# Designing a minibinder against a Bacillus CDI immunity protein

The target was a Bacillus protein annotated as containing a CDI (contact-dependent growth inhibition) immunity domain.

Target sequence, possibly one domain of the protein: MNRILESQQIKESHFPITAFFNVLADSEFLEVIENLSKEVGTAINDVGCTFPCELEPDEESFEGIEFGVIDEEVIVDYPTFYYYLRIACDSYISDFPQYKEKIESLLKVIAQKYNIEEV

Starting binder, 87 residues: MLLTEREIERIARGVERRVRRIEALPGLVAYEIFREGDRIVVILFMREGNTIVPKIFTMKIPLLESGEVDEEYLDKMFRRIVRYARF

Predicted structure:
Amino acid sequence: MNRILESQQIKESHFPITAFFNVLADSEFLEVIENLSKEVGTAINDVGCTFPCELEPDEESFEGIEFGVIDEEVIVDYPTFYYYLRIACDSYISDFPQYKEKIESLLKVIAQKYNIEEV
Amino acid sequence: MLLTEREIERIARGVERRVRRIEALPGLVAYEIFREGDRIVVILFMREGNTIVPKIFTMKIPLLESGEVDEEYLDKMFRRIVRYARF
């Protein structure tokens, strides 16, 4: 049901990123994580994410990753993105342990890309 | 939520100026735009393989406190709809 618990949400303004991971169907989760590792945005109806490279030329640029839900949005830095990503992935692995190795591989790619030190 | 006839007309004109973005989407079969309560709903019927899949977007009533159309908000929301529909 929810991959990210309300208690794990750092602040209220982060709702768009927690909603994004919580609305993904189990069948599309792996493809989405792989897309995120390539900085490819995803959307399910009006819940989605956008990387700066996906903006139109006349749009205002930003640093980080934008998550939107309906008319709300938040731009998070890469460590904050990874915090929620790790929680969502760990929850998915709990339900689908056969995908642990693949997901851990993708998480490593993402952490290396953004210079995030794993614990 | 109660809107005056003038406010409804202003919203409709603002939306009409932006539907060109939607109509240009590859794979679009049809679209519907309507008000439901205090929201505007946009449904895009997109071709995916041999099927047609609805993609549903909502936005708030795009009026400023002045009663004027919030053009910046409409531009933002229609850009987002098109971007998300293409994913």

The site was an acidic surface of strands and loops, running through target residues G41–T50, E54–E59 and G68–E73. The binder met it mainly with its third strand and second helix. All structures were predicted and all binding outcomes inferred from them, with nothing measured.

Each candidate was compared with the baseline, the best design up to that point. Replacements always refer to binder residues.

## M77I and Y84W

M77I with Y84W underperformed the starting design in silico. Both sat on helix 2, where M77 had rested against target D71; I77 found no lasting contact. W84 kept the tyrosine's packing on target A43 and D46–G48 and reached G68, but exchanged a hydrogen bond to the G48 backbone for one to T50. Binder Y73 and R80 also lost hydrogen bonds, so the larger ring may have unsettled the helix, although M77I could equally have been responsible.

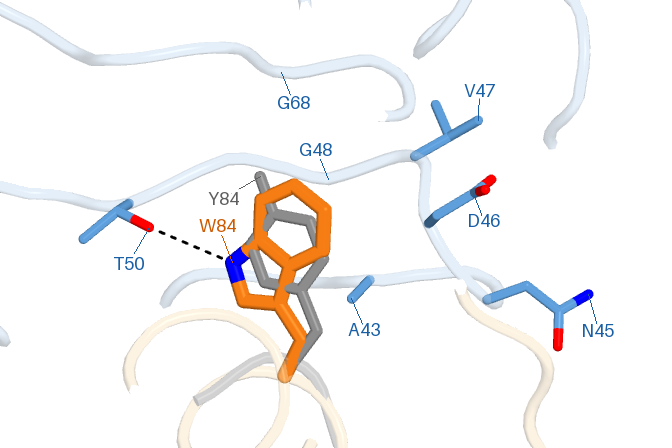
Y84W near target A43, D46, G48 and T50, with the old side chain gray, the new one orange and target residues blue. Throughout, dashed lines are the polar contacts of just the one model drawn; the text counts only contacts that most of the models share.

## I56Y and R80K

I56Y with R80K was predicted to be tolerated, performing about level with the baseline, which stayed in place. On strand 3, Y56 added packing on target N45 and a backbone hydrogen bond with D46. On helix 2, K80 preserved the salt bridge to target E73 and the bond to the I70 backbone, but not that to E72. Lysine keeps arginine's charge with fewer hydrogen-bond donors, and gains and losses may have cancelled.

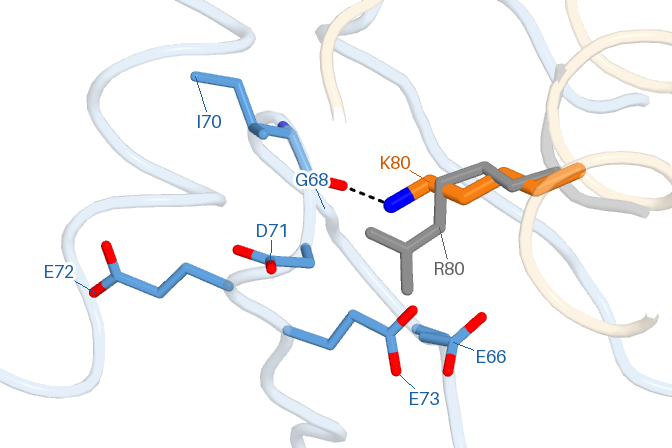
R80K beside target I70, E72 and E73.

## Y73R and R83W

Together, Y73R and R83W were predicted to be severely damaging. On helix 2, Y73 had hydrogen-bonded to target D71, while R83 had lain against T50 and paired with E59. Tryptophan cannot form that salt bridge, a plausible cost, but no reliable pose emerged to inspect.

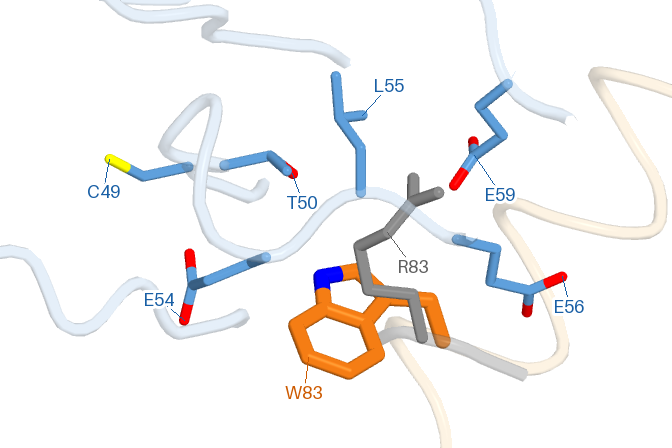
R83W near target T50, E54 and E59.

## R83Y and F87R

The candidate carrying R83Y and F87R underperformed badly in silico. It removed the charge facing target E59 and the terminal phenyl ring that had covered G41–A43 and E54. The complex could not be modelled with confidence, and either loss might have mattered.

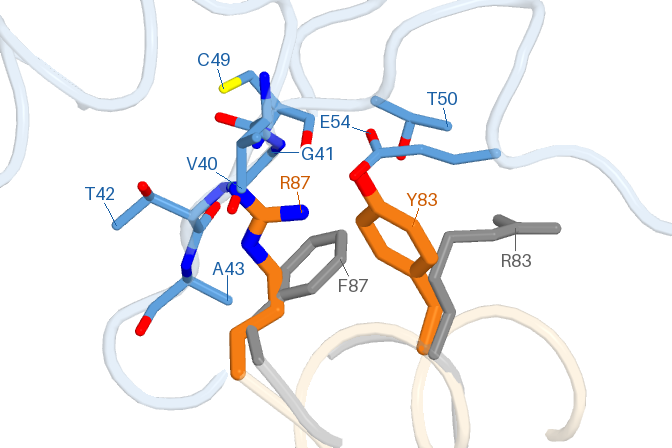
R83Y and F87R superposed on the baseline pose, near target G41–A43, T50 and E54.

## Y73L and R80D

Heavy damage was predicted for Y73L with R80D, and the binder's placement became uncertain. Leucine could not supply the tyrosine's hydrogen bond to target D71. Aspartate put a negative charge where arginine had engaged E73 and the I70 and E72 backbone, probably causing repulsion.

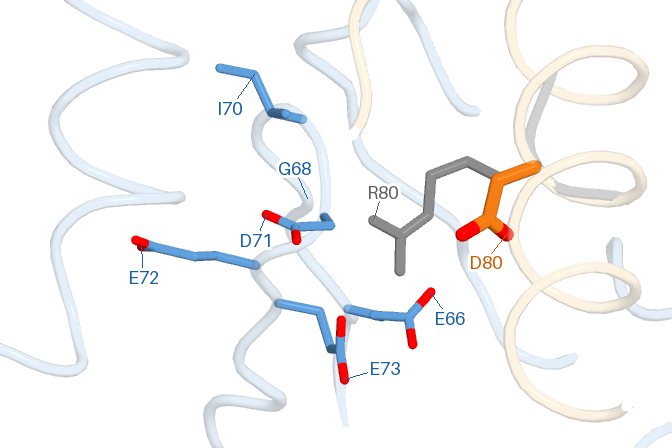
R80D superposed on the baseline pose, beside target I70, E72 and E73.

## Y73F and R80P

Y73F with R80P also fell far below the baseline in silico, without a dependable pose. Phenylalanine kept the ring but lacked the hydroxyl for bonding to target D71. Proline removed the charge facing E73 and, having no backbone NH, may have distorted helix 2.

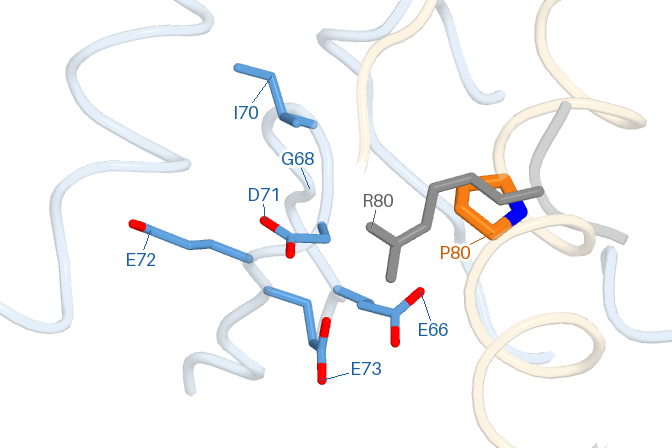
R80P superposed on the baseline pose, beside target I70, E72 and E73.

## F57L and Y73V

F57L and Y73V were jointly predicted to be highly damaging. Each exchanged a ring for a smaller aliphatic group: F57, on strand 3, had lain over target N45 and D46, and Y73 against D71. Lost packing was a reasonable guess, though no trustworthy complex was available to confirm it.

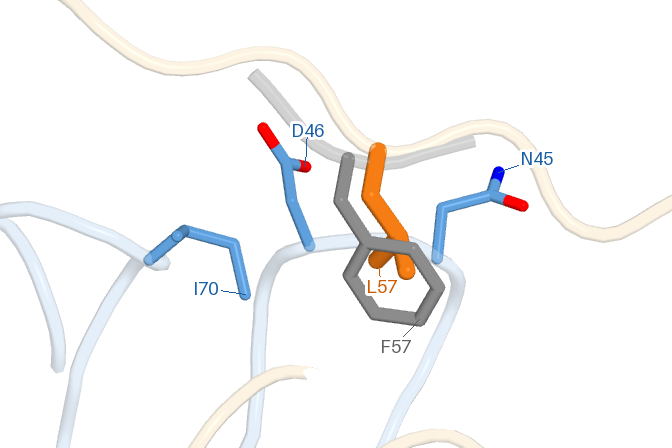
F57L near target N45, D46 and I70.

## R80K and R83N

Combining R80K with R83N led to severe underperformance in silico and no well-defined pose. Since K80 had been tolerated alongside Y56, suspicion fell on N83, short, neutral and unable to form a salt bridge with target E59. Y56 might, however, have masked a cost of K80 earlier.

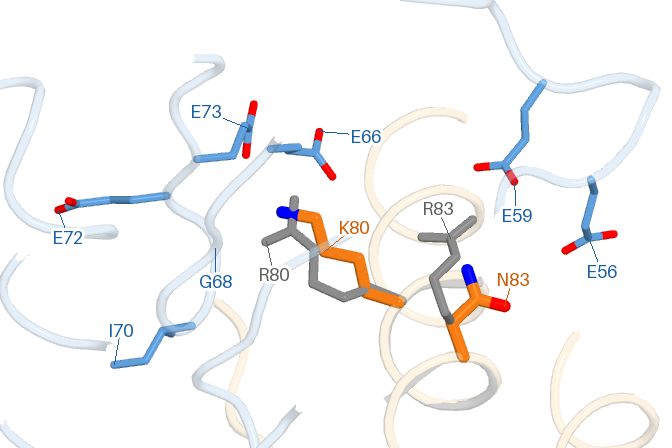
R80K and R83N superposed on the baseline pose, near target E59, I70 and E73.

## I56F and T58S

I56F with T58S, both on strand 3, outperformed the starting design in silico and became the baseline. F56 retained the backbone bond to target N45, packed against that residue and added backbone pairing with D46. Y56 had done likewise, suggesting that a ring helped seat the strand. S58 only grazed D46 and I70, whereas threonine had hydrogen-bonded to D46. Elsewhere, binder K76 gained a bond to the target D71 backbone, while R39 lost its salt bridge to D71.

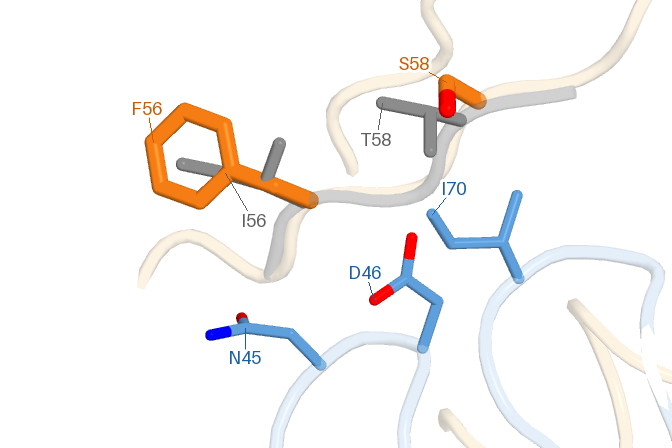
I56F and T58S beside target N45, D46 and I70.

## M77K and F87Q

The pair M77K and F87Q was predicted to be advantageous and was carried forward. Where methionine had simply touched target D71, K77 formed a salt bridge with D46 and a hydrogen bond to the I70 backbone, chemistry well suited to an acidic surface. Q87 still covered G41–A43 but no longer reached E54.

Binder R80 now also paired with target D46, and R39 regained D71, while Y73, K76 and R80 gave up contacts around D71 and E72. The added charge was an attractive explanation, but was not tested alone.

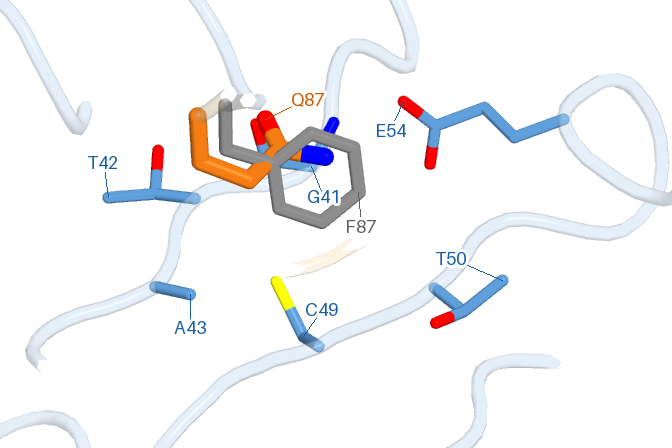
F87Q near target G41–A43 and E54.

## R80Y and Q87T

R80Y with Q87T was predicted to be very damaging, leaving the binding mode unresolved. Tyrosine could not reproduce the arginine's salt bridge to target D46, and threonine shortened the side chain lying over G41–A43. The lost charge seemed the likelier cause.

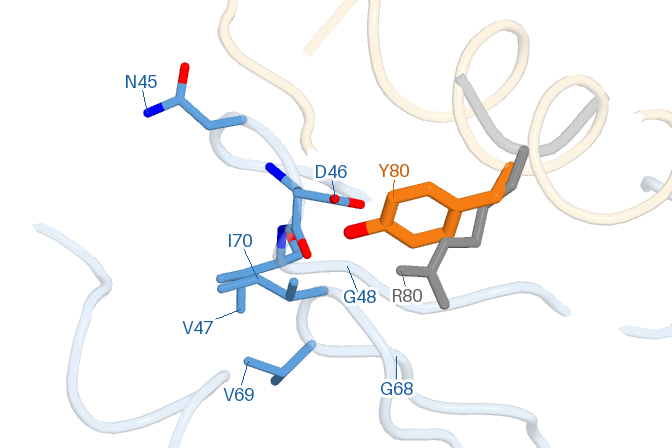
R80Y superposed on the baseline pose, near target D46, G48 and I70.

## N50D and F57Y

With N50D and F57Y, the candidate outperformed the baseline in silico and replaced it. Binder position 50, in a loop, made no persistent target contact before or after. Y57 packed on target N45 and D46 as phenylalanine had, and a marginal backbone bond from S58 to D46 dropped out. The contacts did not explain the gain.

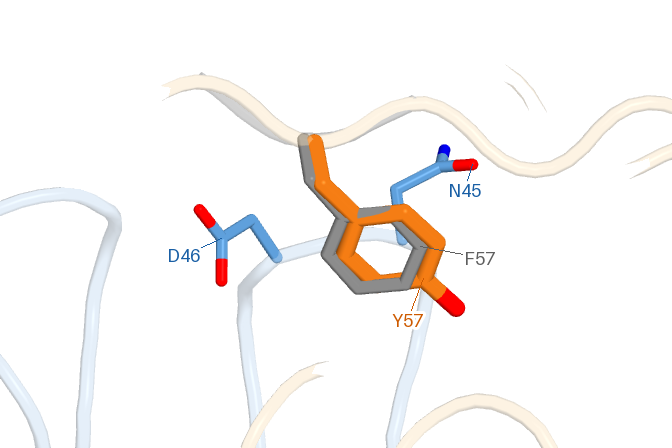
F57Y against target N45 and D46.

## R39N and M59R

R39N with M59R underperformed in silico. On strand 2, N39 gave up the salt bridge to target D71. On strand 3, where methionine had only brushed D71, R59 paired with D46, bonded to the I70 backbone and packed on I70 and D71. Other hydrogen bonds appeared too, but binder F56 lost its hold on N45 and D46. The new contacts may have come at the expense of strand pairing.

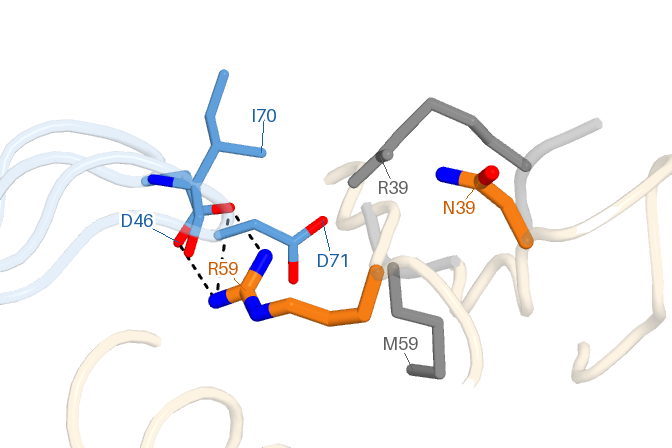
M59R and R39N near target D46, I70 and D71.

## S58T and Q87R

The prediction for S58T with Q87R was damaging. Threonine restored the backbone bond to target D46, and binder Y73 returned to D71. R87, however, only skimmed V40 and G41, whereas glutamine had packed on G41 and T42. Arginine may have suited this uncharged patch poorly.

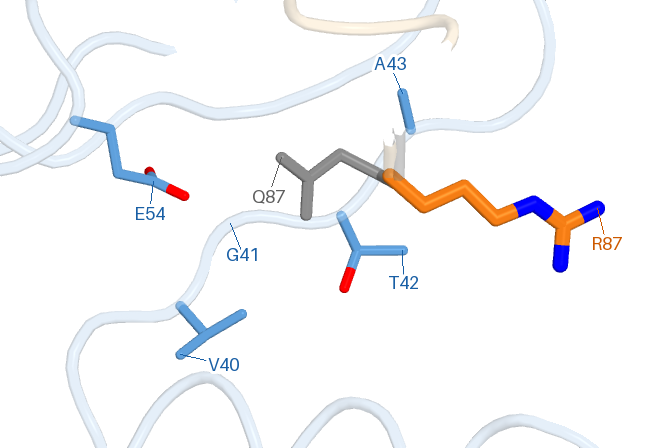
Q87R near target V40, G41 and T42.

## S58H and R86Y

S58H and R86Y together underperformed the baseline in silico. Unlike serine, H58 hydrogen-bonded steadily to target D46 and packed on I70; position 86, on helix 2, stayed without a stable contact. Binder Y73 regained D71, but R21, R39 and R80 lost their salt bridges to E56, D71 and D46, respectively, perhaps outweighing the gains.

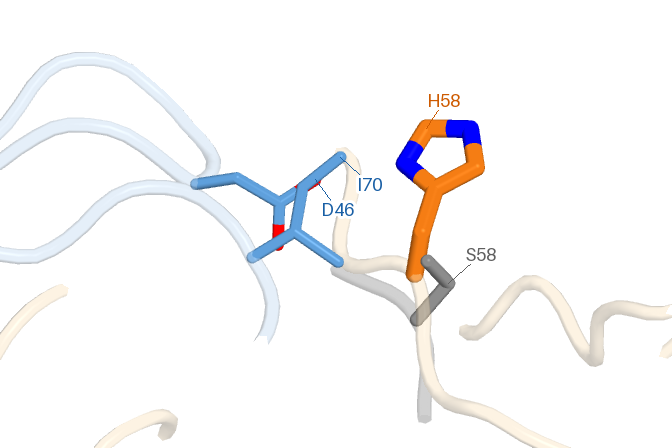
S58H beside target D46 and I70.

## R21N and R39Y

R21N with R39Y was predicted to be strongly damaging. N21, on helix 1, lost the salt bridge to target E56, and Y39 lost that to D71, merely grazing I70. Renewed contacts from binder S58 and Y73 did not compensate, suggesting that these outlying charge pairs mattered.

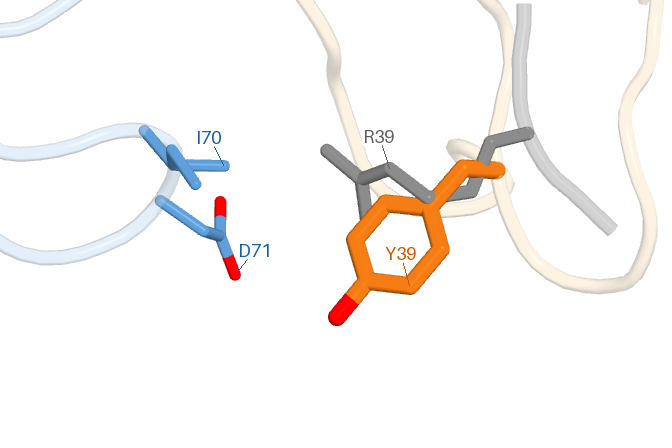
R39Y near target I70 and D71.

## K77Y and R83Y

In silico, K77Y with R83Y underperformed by a wide margin and yielded no credible pose. K77 had bonded to the target I70 backbone, and R83 had packed on T50 and E54 while pairing with E59. Neutralizing both probably left helix 2 poorly matched to the acidic site.

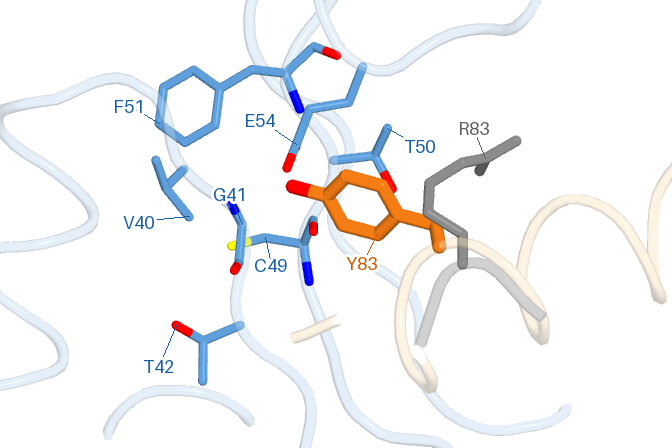
R83Y superposed on the baseline pose, near target T50, F51 and E54.

## R80S and R83Q

A large, damaging effect was predicted for R80S with R83Q, and the docking was again uncertain. Both new side chains could hydrogen-bond, but neither could form the arginines' salt bridges to target D46 and E59. Polarity alone appeared insufficient.

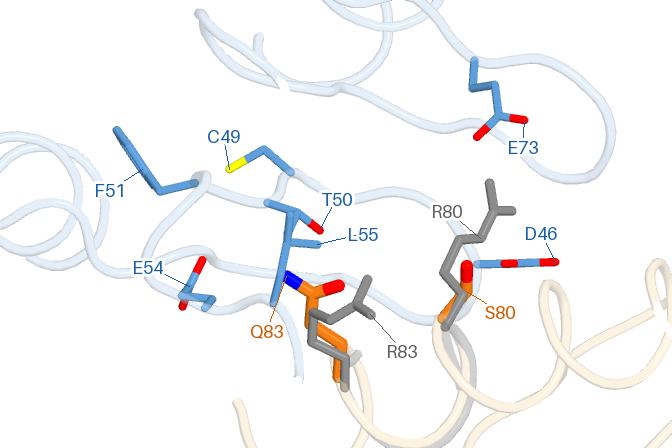
R80S and R83Q superposed on the baseline pose, near target D46, T50 and E54.

## R39H and K77Y

R39H with K77Y greatly underperformed in silico. H39 hydrogen-bonded to target D71 in place of the salt bridge, and Y77 kept a bond to the I70 backbone. Binder S58 regained its backbone bond to D46, while Y84 lost contact with V47. These modest shifts hardly explained so large a drop; reduced positive charge may have contributed.

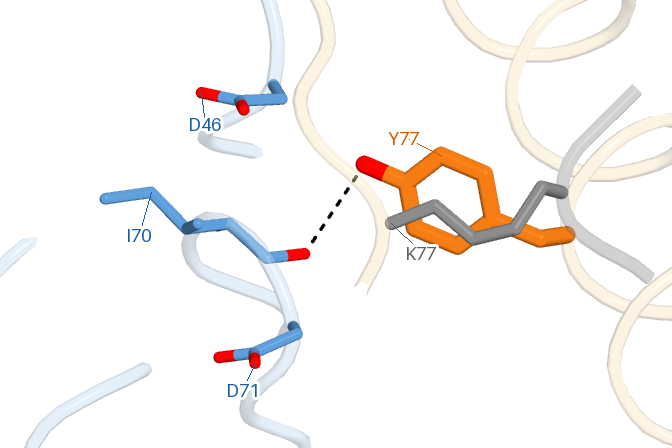
K77Y near target D46, I70 and D71.

## What the predictions favored

The best design carried N50D, I56F, F57Y, T58S, M77K and F87Q. It far outperformed the start in silico, with a confidently predicted interface.

Final sequence: MLLTEREIERIARGVERRVRRIEALPGLVAYEIFREGDRIVVILFMREGDTIVPKFYSMKIPLLESGEVDEEYLDKKFRRIVRYARQ

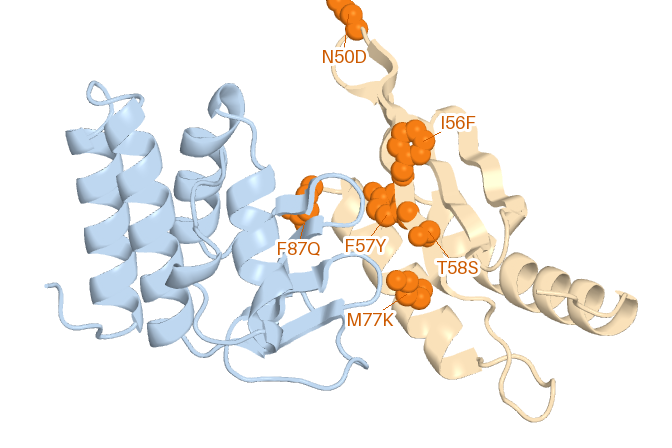
The final complex, with the target pale blue, the binder pale orange and side chains that differ from the start as orange spheres.

The predictions favored long, positive side chains facing the target's acids. On helix 2, R80 paired with target D46, R83 with E59, R79 with E56 and D58, and K76 with E73, while K77 and R80 bonded to the I70 backbone. Binder R21 and R39 added salt bridges to E56 and D71.

Aromatic residues supplied the central packing: binder F56 and Y57 lay on target N45 and D46, with F56 also pairing through its backbone, and Y84 covered A43 and D46–G48. The best design kept a small serine at 58 and a neutral glutamine at 87, over target G41 and T42.

Replacements always came in pairs, so individual effects remained inferences. Still, the predictions argued against removing the positive charge at binder positions 21, 39, 77, 80 or 83, placing arginine at 87, or adding contacts at the cost of strand pairing and existing salt bridges. Replacing Y73 also accompanied large predicted losses, though it made no steady contact in the final complex.